# Designing an antibody Fv against a HicA family toxin

The target was a type II toxin-antitoxin system HicA family toxin from Micrococcales: MKEAKRGEVEKFLREQGYSVASDKGDHTKWSKPGARSIPLPRHNRISPGVLRSIEKVIGHLPEEWK

The starting Fv, with heavy (H:) and light (L:) chains each numbered sequentially and the prefixes distinguishing their residues from the target's, was: VH: QVQLQQSGTELMRPGASVKISCKAFGYTFTKHFINWMKQRPGQGLDWIGYIVPKIGFSTNNRKFKGKATLTVDRSSSTAYMELSSLTSEDSAVYYCARLDSRYAHFAYWGQGTLVTVSA VL: DIVLTQSPTYLAVSLGQRATISCRASESLIHNGYDYLHWYQQKPGQPPKLLIYRASNLQSGIPARFSGSGSRTDFTLTINPVETDDVATYYCQQSRGEPQTFGSGTKLEIK

The predicted pose of the binder on its target:
Amino acid sequence: MKEAKRGEVEKFLREQGYSVASDKGDHTKWSKPGARSIPLPRHNRISPGVLRSIEKVIGHLPEEWK
Amino acid sequence: QVQLQQSGTELMRPGASVKISCKAFGYTFTKHFINWMKQRPGQGLDWIGYIVPKIGFSTNNRKFKGKATLTVDRSSSTAYMELSSLTSEDSAVYYCARLDSRYAHFAYWGQGTLVTVSA
Amino acid sequence: DIVLTQSPTYLAVSLGQRATISCRASESLIHNGYDYLHWYQQKPGQPPKLLIYRASNLQSGIPARFSGSGSRTDFTLTINPVETDDVATYYCQQSRGEPQTFGSGTKLEIK
Repeated sequence: MKEAKRGEVEKFLREQGYSVASDKGDHTKWSKPGARSIPLPRHNRISPGVLRSIEKVIGHLPEEWK
Repeated sequence: QVQLQQSGTELMRPGASVKISCKAFGYTFTKHFINWMKQRPGQGLDWIGYIVPKIGFSTNNRKFKGKATLTVDRSSSTAYMELSSLTSEDSAVYYCARLDSRYAHFAYWGQGTLVTVSA
Repeated sequence: DIVLTQSPTYLAVSLGQRATISCRASESLIHNGYDYLHWYQQKPGQPPKLLIYRASNLQSGIPARFSGSGSRTDFTLTINPVETDDVATYYCQQSRGEPQTFGSGTKLEIK
């Protein structure tokens, strides 16, 4: 699992039907009806640990991050 | 053609555990979440939680934390719910249902599994 | 938790007349411009049957005498005209927020 750019992670979340539900504190909350919300840290790069958490909720990630 | 087939009626004693199955037919099992609902006789529906079949991630309504455990067997396209430490409050019909990935509705339900916990 | 309040609890309607069932949510059900409020019919001994999804979309195979309307927090299921096959309990359900929740139900009877 590689680090990914925040912009690319946000694009992926939108493609999966997520949108920003709140943008306060040190995380942005991304929500989708029928699924668990995803907290995204405010860093420019998203760590492998956070990417694994996203994969748990969504069930897949782009191959270029793995 | 899409079908969810649940296991049959369970007659249980207090304190026991029961495992209910939900076998999926007519679609790719790993592409849709399986949700579980509880309905006590003559009452409405409670959402228990869901499981992501592709990776086995599950989440429960707080009301069912420690009560319900959700699992899958991908090789048999079957979802399971285990209810632990049964009491009379667990006597209900339990449904599995497939979440539509786009519209987030339940168009496909299992037929229901009646669990009766004797006093 | 998002509370869905249905009214009335019991509804008696003459054959051929209009039935109107209300569902009110404790917070907005909008996500990305769509309302995630769904309507189900349930008959004794059967699972719920999807009638209307996302407030106003008629599910495939459901008669056109069923319709849904409303937005944000206030929603209505309309059955017009009511037929004998419509004797059932009706539930609204939201999938916008976790936990997903159901209304308490409306039992429809024929006068």

All structures and binding outcomes here came from computation, and none from experiment.

Round 1. The changes H:K54R, H:S101E and L:Y36R came out far behind the starting design in the prediction, leaving it as the incumbent. In that design, H:K54 in CDR-H2 only grazed target G59 and H60, H:S101 in CDR-H3 grazed K32, and L:Y36 in CDR-L1 rested against P33. The variant could not be placed reliably. Aromatic rings pack well against proline, so losing the tyrosine was a plausible cost.

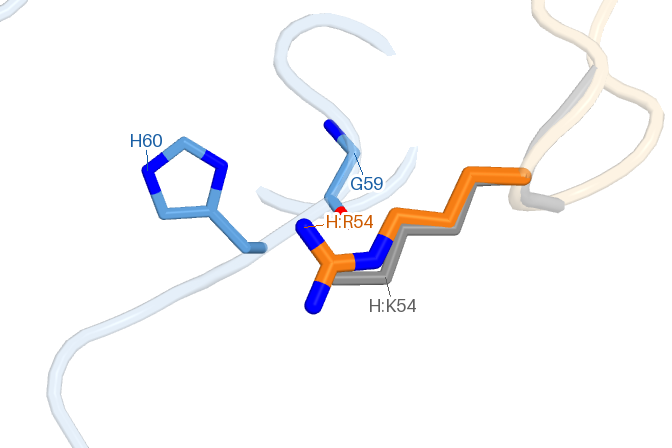
H:K54R near target G59 and H60, with the variant overlaid on the earlier pose, the old side chain gray, the new one orange and target residues blue. These views use one predicted model apiece and draw its polar contacts as dashes; the discussion ignores those that don't recur across predictions.

Round 2. Together, H:T59Q and L:H31Y were predicted to be severely damaging, and the incumbent stayed. H:T59 in CDR-H2 had packed against and hydrogen-bonded to target R36. L:H31 in CDR-L1 had bonded to S19 and the S31 backbone while lying against S31 and P33. No dependable pose emerged, perhaps because the longer replacements could not reproduce those short-range bonds.

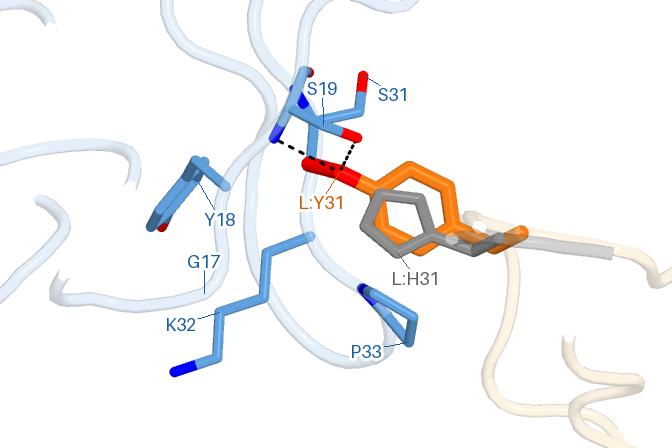
L:H31Y with target G17, Y18, S19, S31, K32 and P33.

Round 3. With H:Y50R and H:S101V, the Fv was less likely to bind, by the model, and was set aside. H:Y50 in CDR-H2 had covered target A35 and bonded to the R36 backbone. Arginine still touched A35 but bonded to the G34 backbone instead, while H:V101 made a main-chain hydrogen bond to K32. Elsewhere, H:F33 left A35, and R36 lost its hydrogen bond with H:T59 and its salt bridge with L:E98. A new positive charge may have unsettled the surroundings of R36.

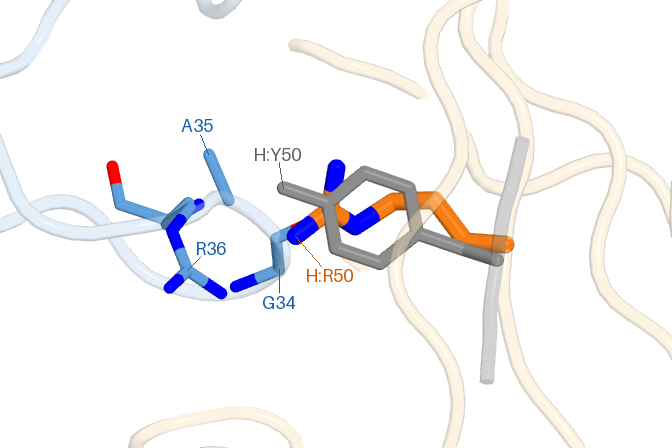
H:Y50R with target G34, A35 and R36.

Round 4. A variant carrying H:K54N, L:H31P and L:S95Y fell far behind in the prediction and was discarded. Its binding mode was unresolved. H:K54 had been peripheral, but proline could not supply the hydrogen bonds of L:H31. L:S95 in CDR-L3 had bonded to target G34, backbone to backbone, an approach that a bulky tyrosine might obstruct.

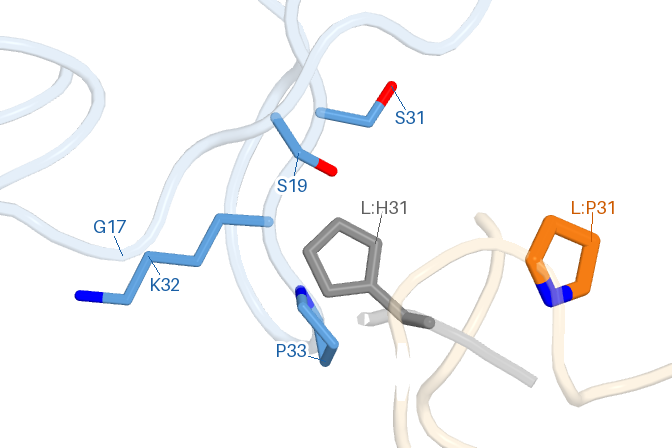
L:H31P overlaid on the earlier pose, with target G17, S19, S31, K32 and P33.

Round 5. Combining H:T59K with H:S101N made binding much less likely, by the model, so the incumbent held. H:S101 had had little contact to lose, whereas H:T59 had been a hydrogen-bond partner of target R36. Lysine beside that arginine could have been repulsive, although there was no trustworthy pose to confirm this.

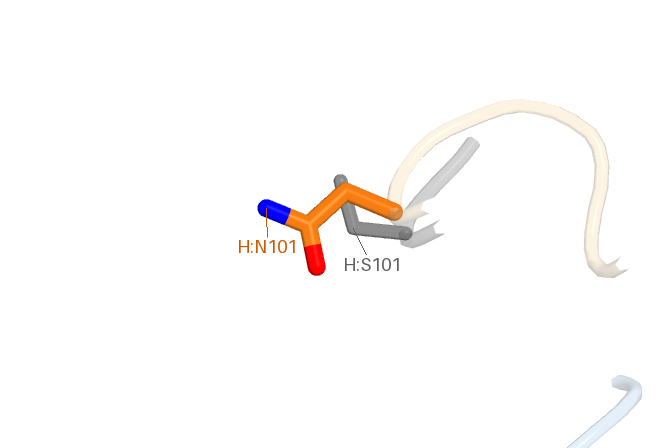
H:S101N overlaid on the earlier pose, with no target residue near enough to draw.

Round 6. The pair L:Y36A and L:Q100T was predicted to be highly damaging and was dropped. L:Q100 in CDR-L3 had only brushed target G34, while alanine removed the ring that L:Y36 had laid against P33. The complex was too uncertain to interpret, but the missing ring again seemed a likely contributor.

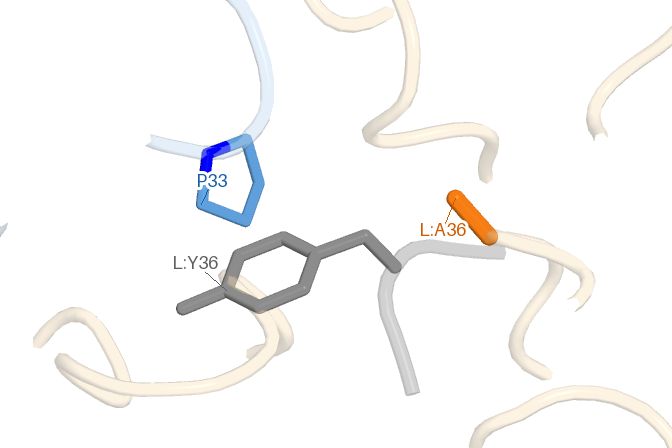
L:Y36A with target P33.

Round 7. H:F33Y, H:S101P and L:S95R together came out far behind the incumbent in the prediction. H:F33 in CDR-H1 had rested on target A35, and tyrosine added only a hydroxyl. Proline constrained the CDR-H3 backbone near K32, and arginine put bulk and charge where L:S95 had met G34. With no reliable pose, the loss could not be assigned to any one change.

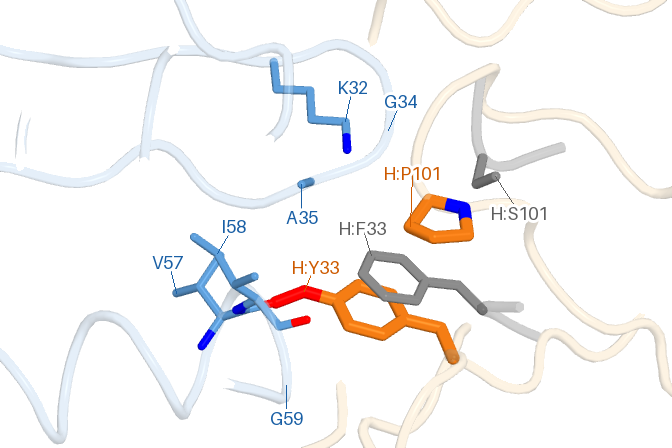
H:F33Y and H:S101P with target K32, G34, A35, V57, I58 and G59.

Round 8. H:F57S and L:H31F were predicted to be tolerated, finishing about level with the incumbent, which was retained. In CDR-H2, serine kept the contact that H:F57 had made with target K56 and added a hydrogen bond to its backbone. L:F31 gave up the histidine's hydrogen bonds but lay across S19, S31, K32 and P33. R36 lost its hydrogen bond with H:T59 and its salt bridge with L:E98, so gains and losses may have cancelled.

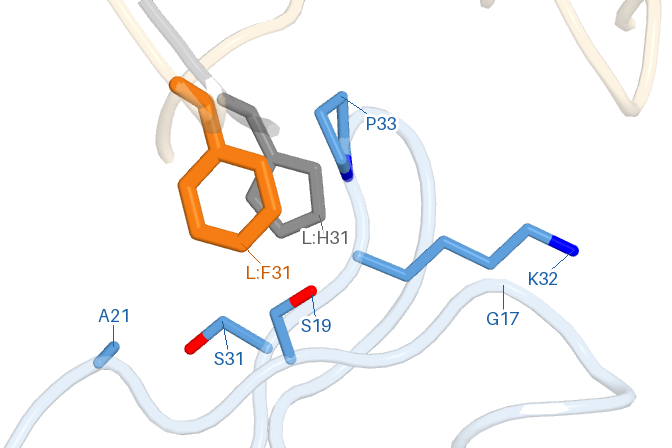
L:H31F with target G17, S19, A21, S31, K32 and P33.

Round 9. By the model, an Fv with H:I55V, H:L99F and L:Y36E was far less likely to bind, and it was not kept. Valine shortened the CDR-H2 side chain that had touched target K56, and phenylalanine enlarged the CDR-H3 side chain over G34. Glutamate replaced the ring beside P33 with a charge, a poor match for proline. No convincing pose was found to separate these effects.

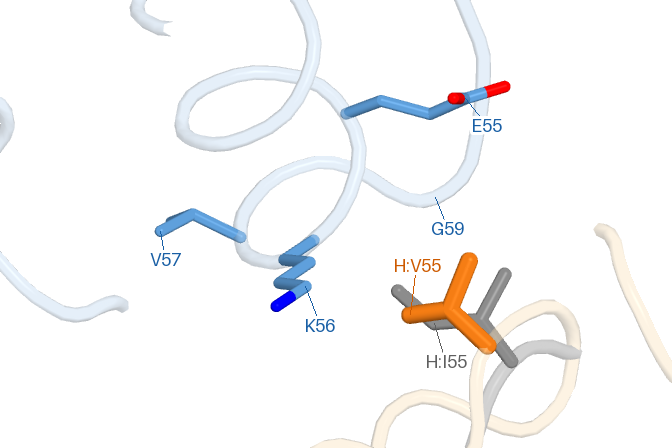
H:I55V with target E55, K56, V57 and G59.

Round 10. The set H:F33Q, H:Y50D and H:V52G came out behind in the prediction, and the incumbent remained. Both aromatic rings that had flanked target A35 gave way to polar groups, and glycine removed a CDR-H2 side chain that had skimmed K56, V57 and G59. The pose was uncertain, but a small nonpolar residue such as A35 would be expected to favor the original rings.

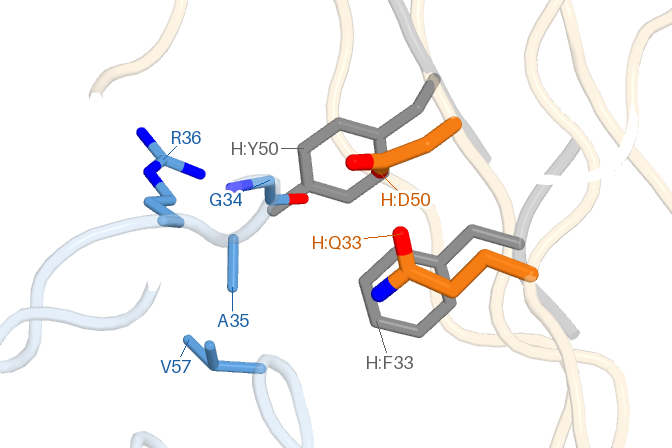
H:F33Q and H:Y50D with target G34, A35, R36 and V57.

Round 11. Pairing H:L99F with L:H31F was predicted to be very damaging, and neither was adopted. The original residues had met target G34 and the S19, S31 and P33 patch, respectively, and the variant had no dependable pose. L:H31F had been tolerated alongside H:F57S, so suspicion fell on H:L99F in this setting, or on the combination.

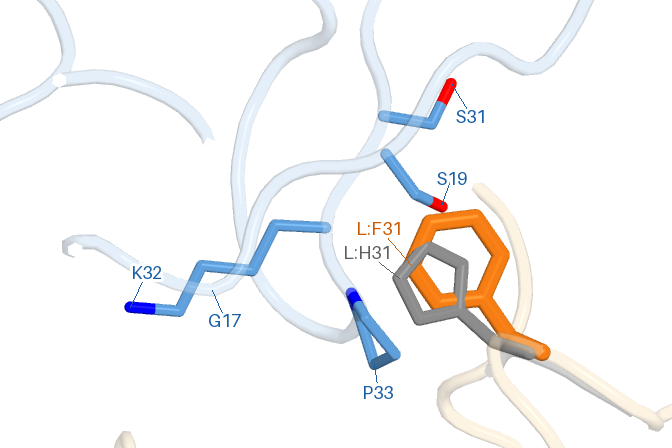
L:H31F overlaid on the earlier pose, with target G17, S19, S31, K32 and P33.

Round 12. H:Y50R, H:L99A and L:E98R left the Fv far behind in the prediction and were rejected. Alanine reduced the cover over target G34. Arginines replaced both the tyrosine bonded to the R36 backbone and the CDR-L3 glutamate paired with its side chain. Repulsion from R36 was a reasonable inference, though the variant could not be positioned with confidence.

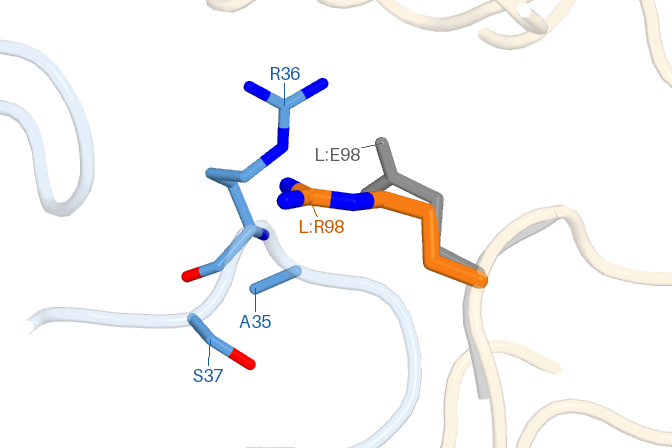
L:E98R overlaid on the earlier pose, with target A35, R36 and S37.

Round 13. With H:K54R and H:I55T, the Fv was more likely to bind, by the model, and became the incumbent. Where lysine had only grazed target G59, H:R54 packed against it and bonded to its backbone, despite the like charge of K66 nearby. H:T55 kept the isoleucine's contact with K56, added a bond to its backbone and reached G59. H:F57 also gained contact with R36 and V57. The helix end at K56 to G59 apparently offered backbone groups for polar partners. The loss in round 1 therefore probably owed more to the changes accompanying H:K54R.

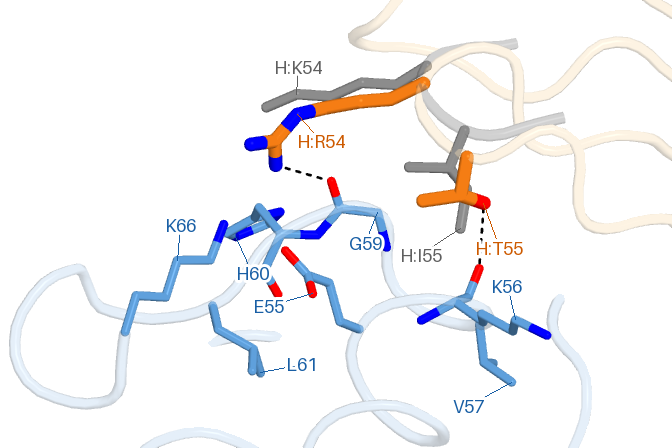
H:I55T and H:K54R with target E55, K56, V57, G59, H60, L61 and K66.

Round 14. Adding H:F33Y, H:F57W and H:L99F was predicted to be advantageous, and all were carried forward. Whereas H:F33 had rested on target A35, tyrosine packed against I58 and bonded to the backbones of V57 and I58, again engaging the helix end. H:W57 spread a larger ring over the same R36, K56 and V57, and H:F99 still covered G34. A main-chain bond from H:S101 to K32 was lost. H:F33Y and H:L99F had both appeared in losing variants, so their effects seemed to depend on the other residues present.

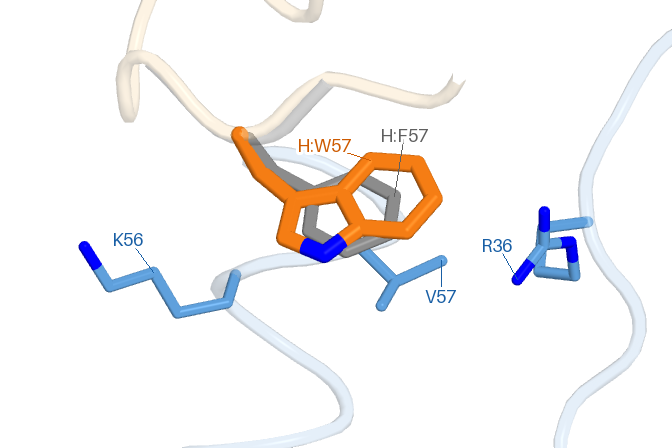
H:F57W with target R36, K56 and V57.

Round 15. H:A104P and L:S95A made binding less likely, by the model, and the incumbent stood. Proline in CDR-H3 touched target P33 as alanine had, and L:A95 preserved the main-chain bond to G34. The only contact lost lay elsewhere, between H:Y33 and I58, so the contacts at the changed positions did not explain the decline.

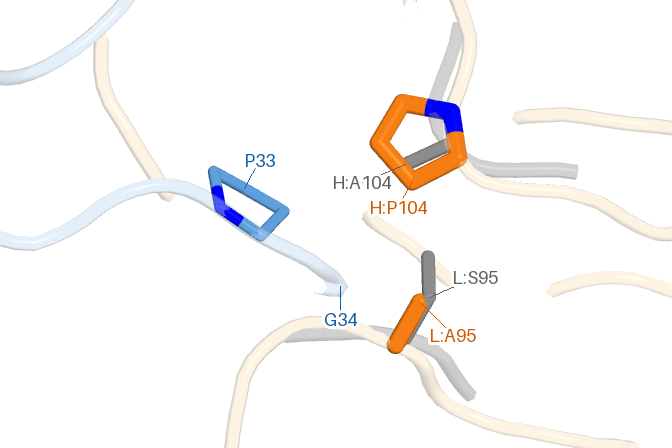
L:S95A and H:A104P with target P33 and G34.

Round 16. The variant with H:R102I and L:P99A came out ahead in the prediction and took over as the incumbent. Neither position, in CDR-H3 and CDR-L3 respectively, had a lasting target contact before or after. Nearby, however, H:S101 regained its main-chain bond to K32, L:G97 formed one with the G34 backbone, and L:E98 packed against A35, while H:T59 lost its packing against R36. Removing proline may have let CDR-L3 settle, and removing arginine may have suited this basic target.

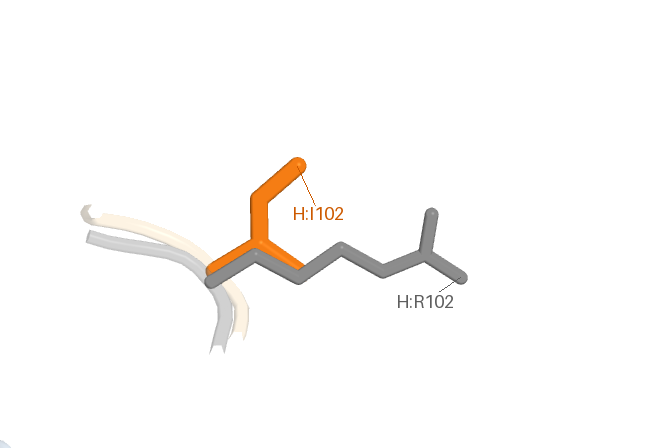
H:R102I, with no target residue near enough to draw.

Round 17. Together, H:Y50Q and H:T55N were predicted to be strongly damaging and were not retained. Glutamine bonded to the target G34 backbone but gave up the tyrosine's contact with A35 and its bond to the R36 backbone. Asparagine bonded to the E55 and K56 backbones but lost the threonine's packing against K56 and G59. Although H:R54 regained contact with G59, H:Y33 lost its hold on I58 and H:T59 its bond to R36. New hydrogen bonds apparently did not compensate for the lost fit.

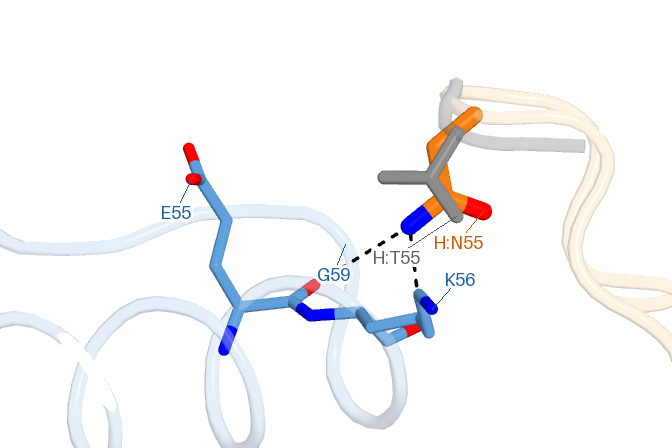
H:T55N with target E55, K56 and G59.

Round 18. L:N32Q and L:S95D came out far behind in the prediction, leaving the incumbent in place. L:N32 in CDR-L1 had brushed target S19 and L:S95 had bonded to G34, but neither replacement held a steady contact. The pose shifted, breaking the contacts of L:G97 with G34, L:E98 with A35 and H:Y33 with the V57 backbone. An aspartate may have been hard to accommodate so close to the uncharged G34 turn.

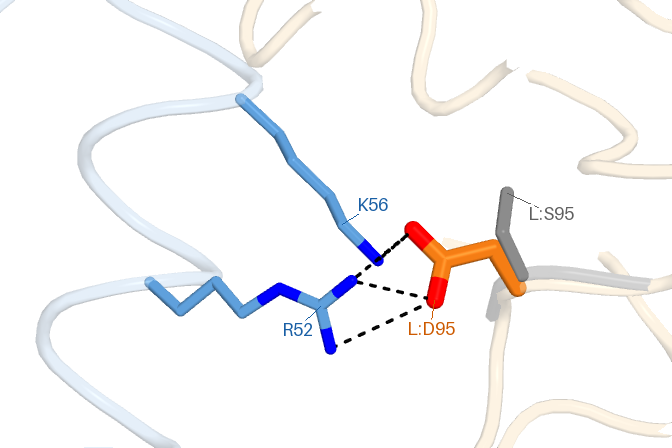
L:S95D with target R52 and K56, the old binder overlaid on the new pose.

The best design was the incumbent from round 16, which carried H:F33Y, H:K54R, H:I55T, H:F57W, H:L99F, H:R102I and L:P99A. It had a confidently modelled interface and came out far ahead of the start in the prediction. Its sequence was: VH: QVQLQQSGTELMRPGASVKISCKAFGYTFTKHYINWMKQRPGQGLDWIGYIVPRTGWSTNNRKFKGKATLTVDRSSSTAYMELSSLTSEDSAVYYCARFDSIYAHFAYWGQGTLVTVSA VL: DIVLTQSPTYLAVSLGQRATISCRASESLIHNGYDYLHWYQQKPGQPPKLLIYRASNLQSGIPARFSGSGSRTDFTLTINPVETDDVATYYCQQSRGEAQTFGSGTKLEIK

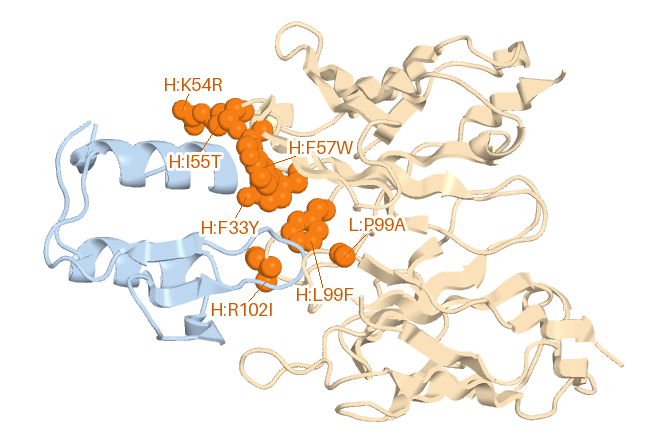
The final complex, with the target pale blue, the binder pale orange and side chains that differ from the start as orange spheres.

The predictions favored a close fit around the target's K32 to R36 loop. L:Y36, L:H31 and the small H:A104 met P33, with the histidine also bonding to S19. H:F99 covered G34, and H:Y50 supplied both a ring for A35 and a hydrogen bond to the R36 backbone. H:S101, L:S95 and L:G97 bound the loop through their main chains, while R36 was held by the short polar H:T59 and the acidic L:E98. At the helix end, K56 to G59, the predictions favored side chains that combined packing with backbone hydrogen bonds, as H:Y33 and H:T55 did, beside a broad ring at H:W57.

The predictions disfavored variants that removed the ring from H:Y50 or L:Y36, brought positive charge near R36, or put bulk or charge at L:S95. Because every round combined changes, these preferences remained inferences about groups of residues working together.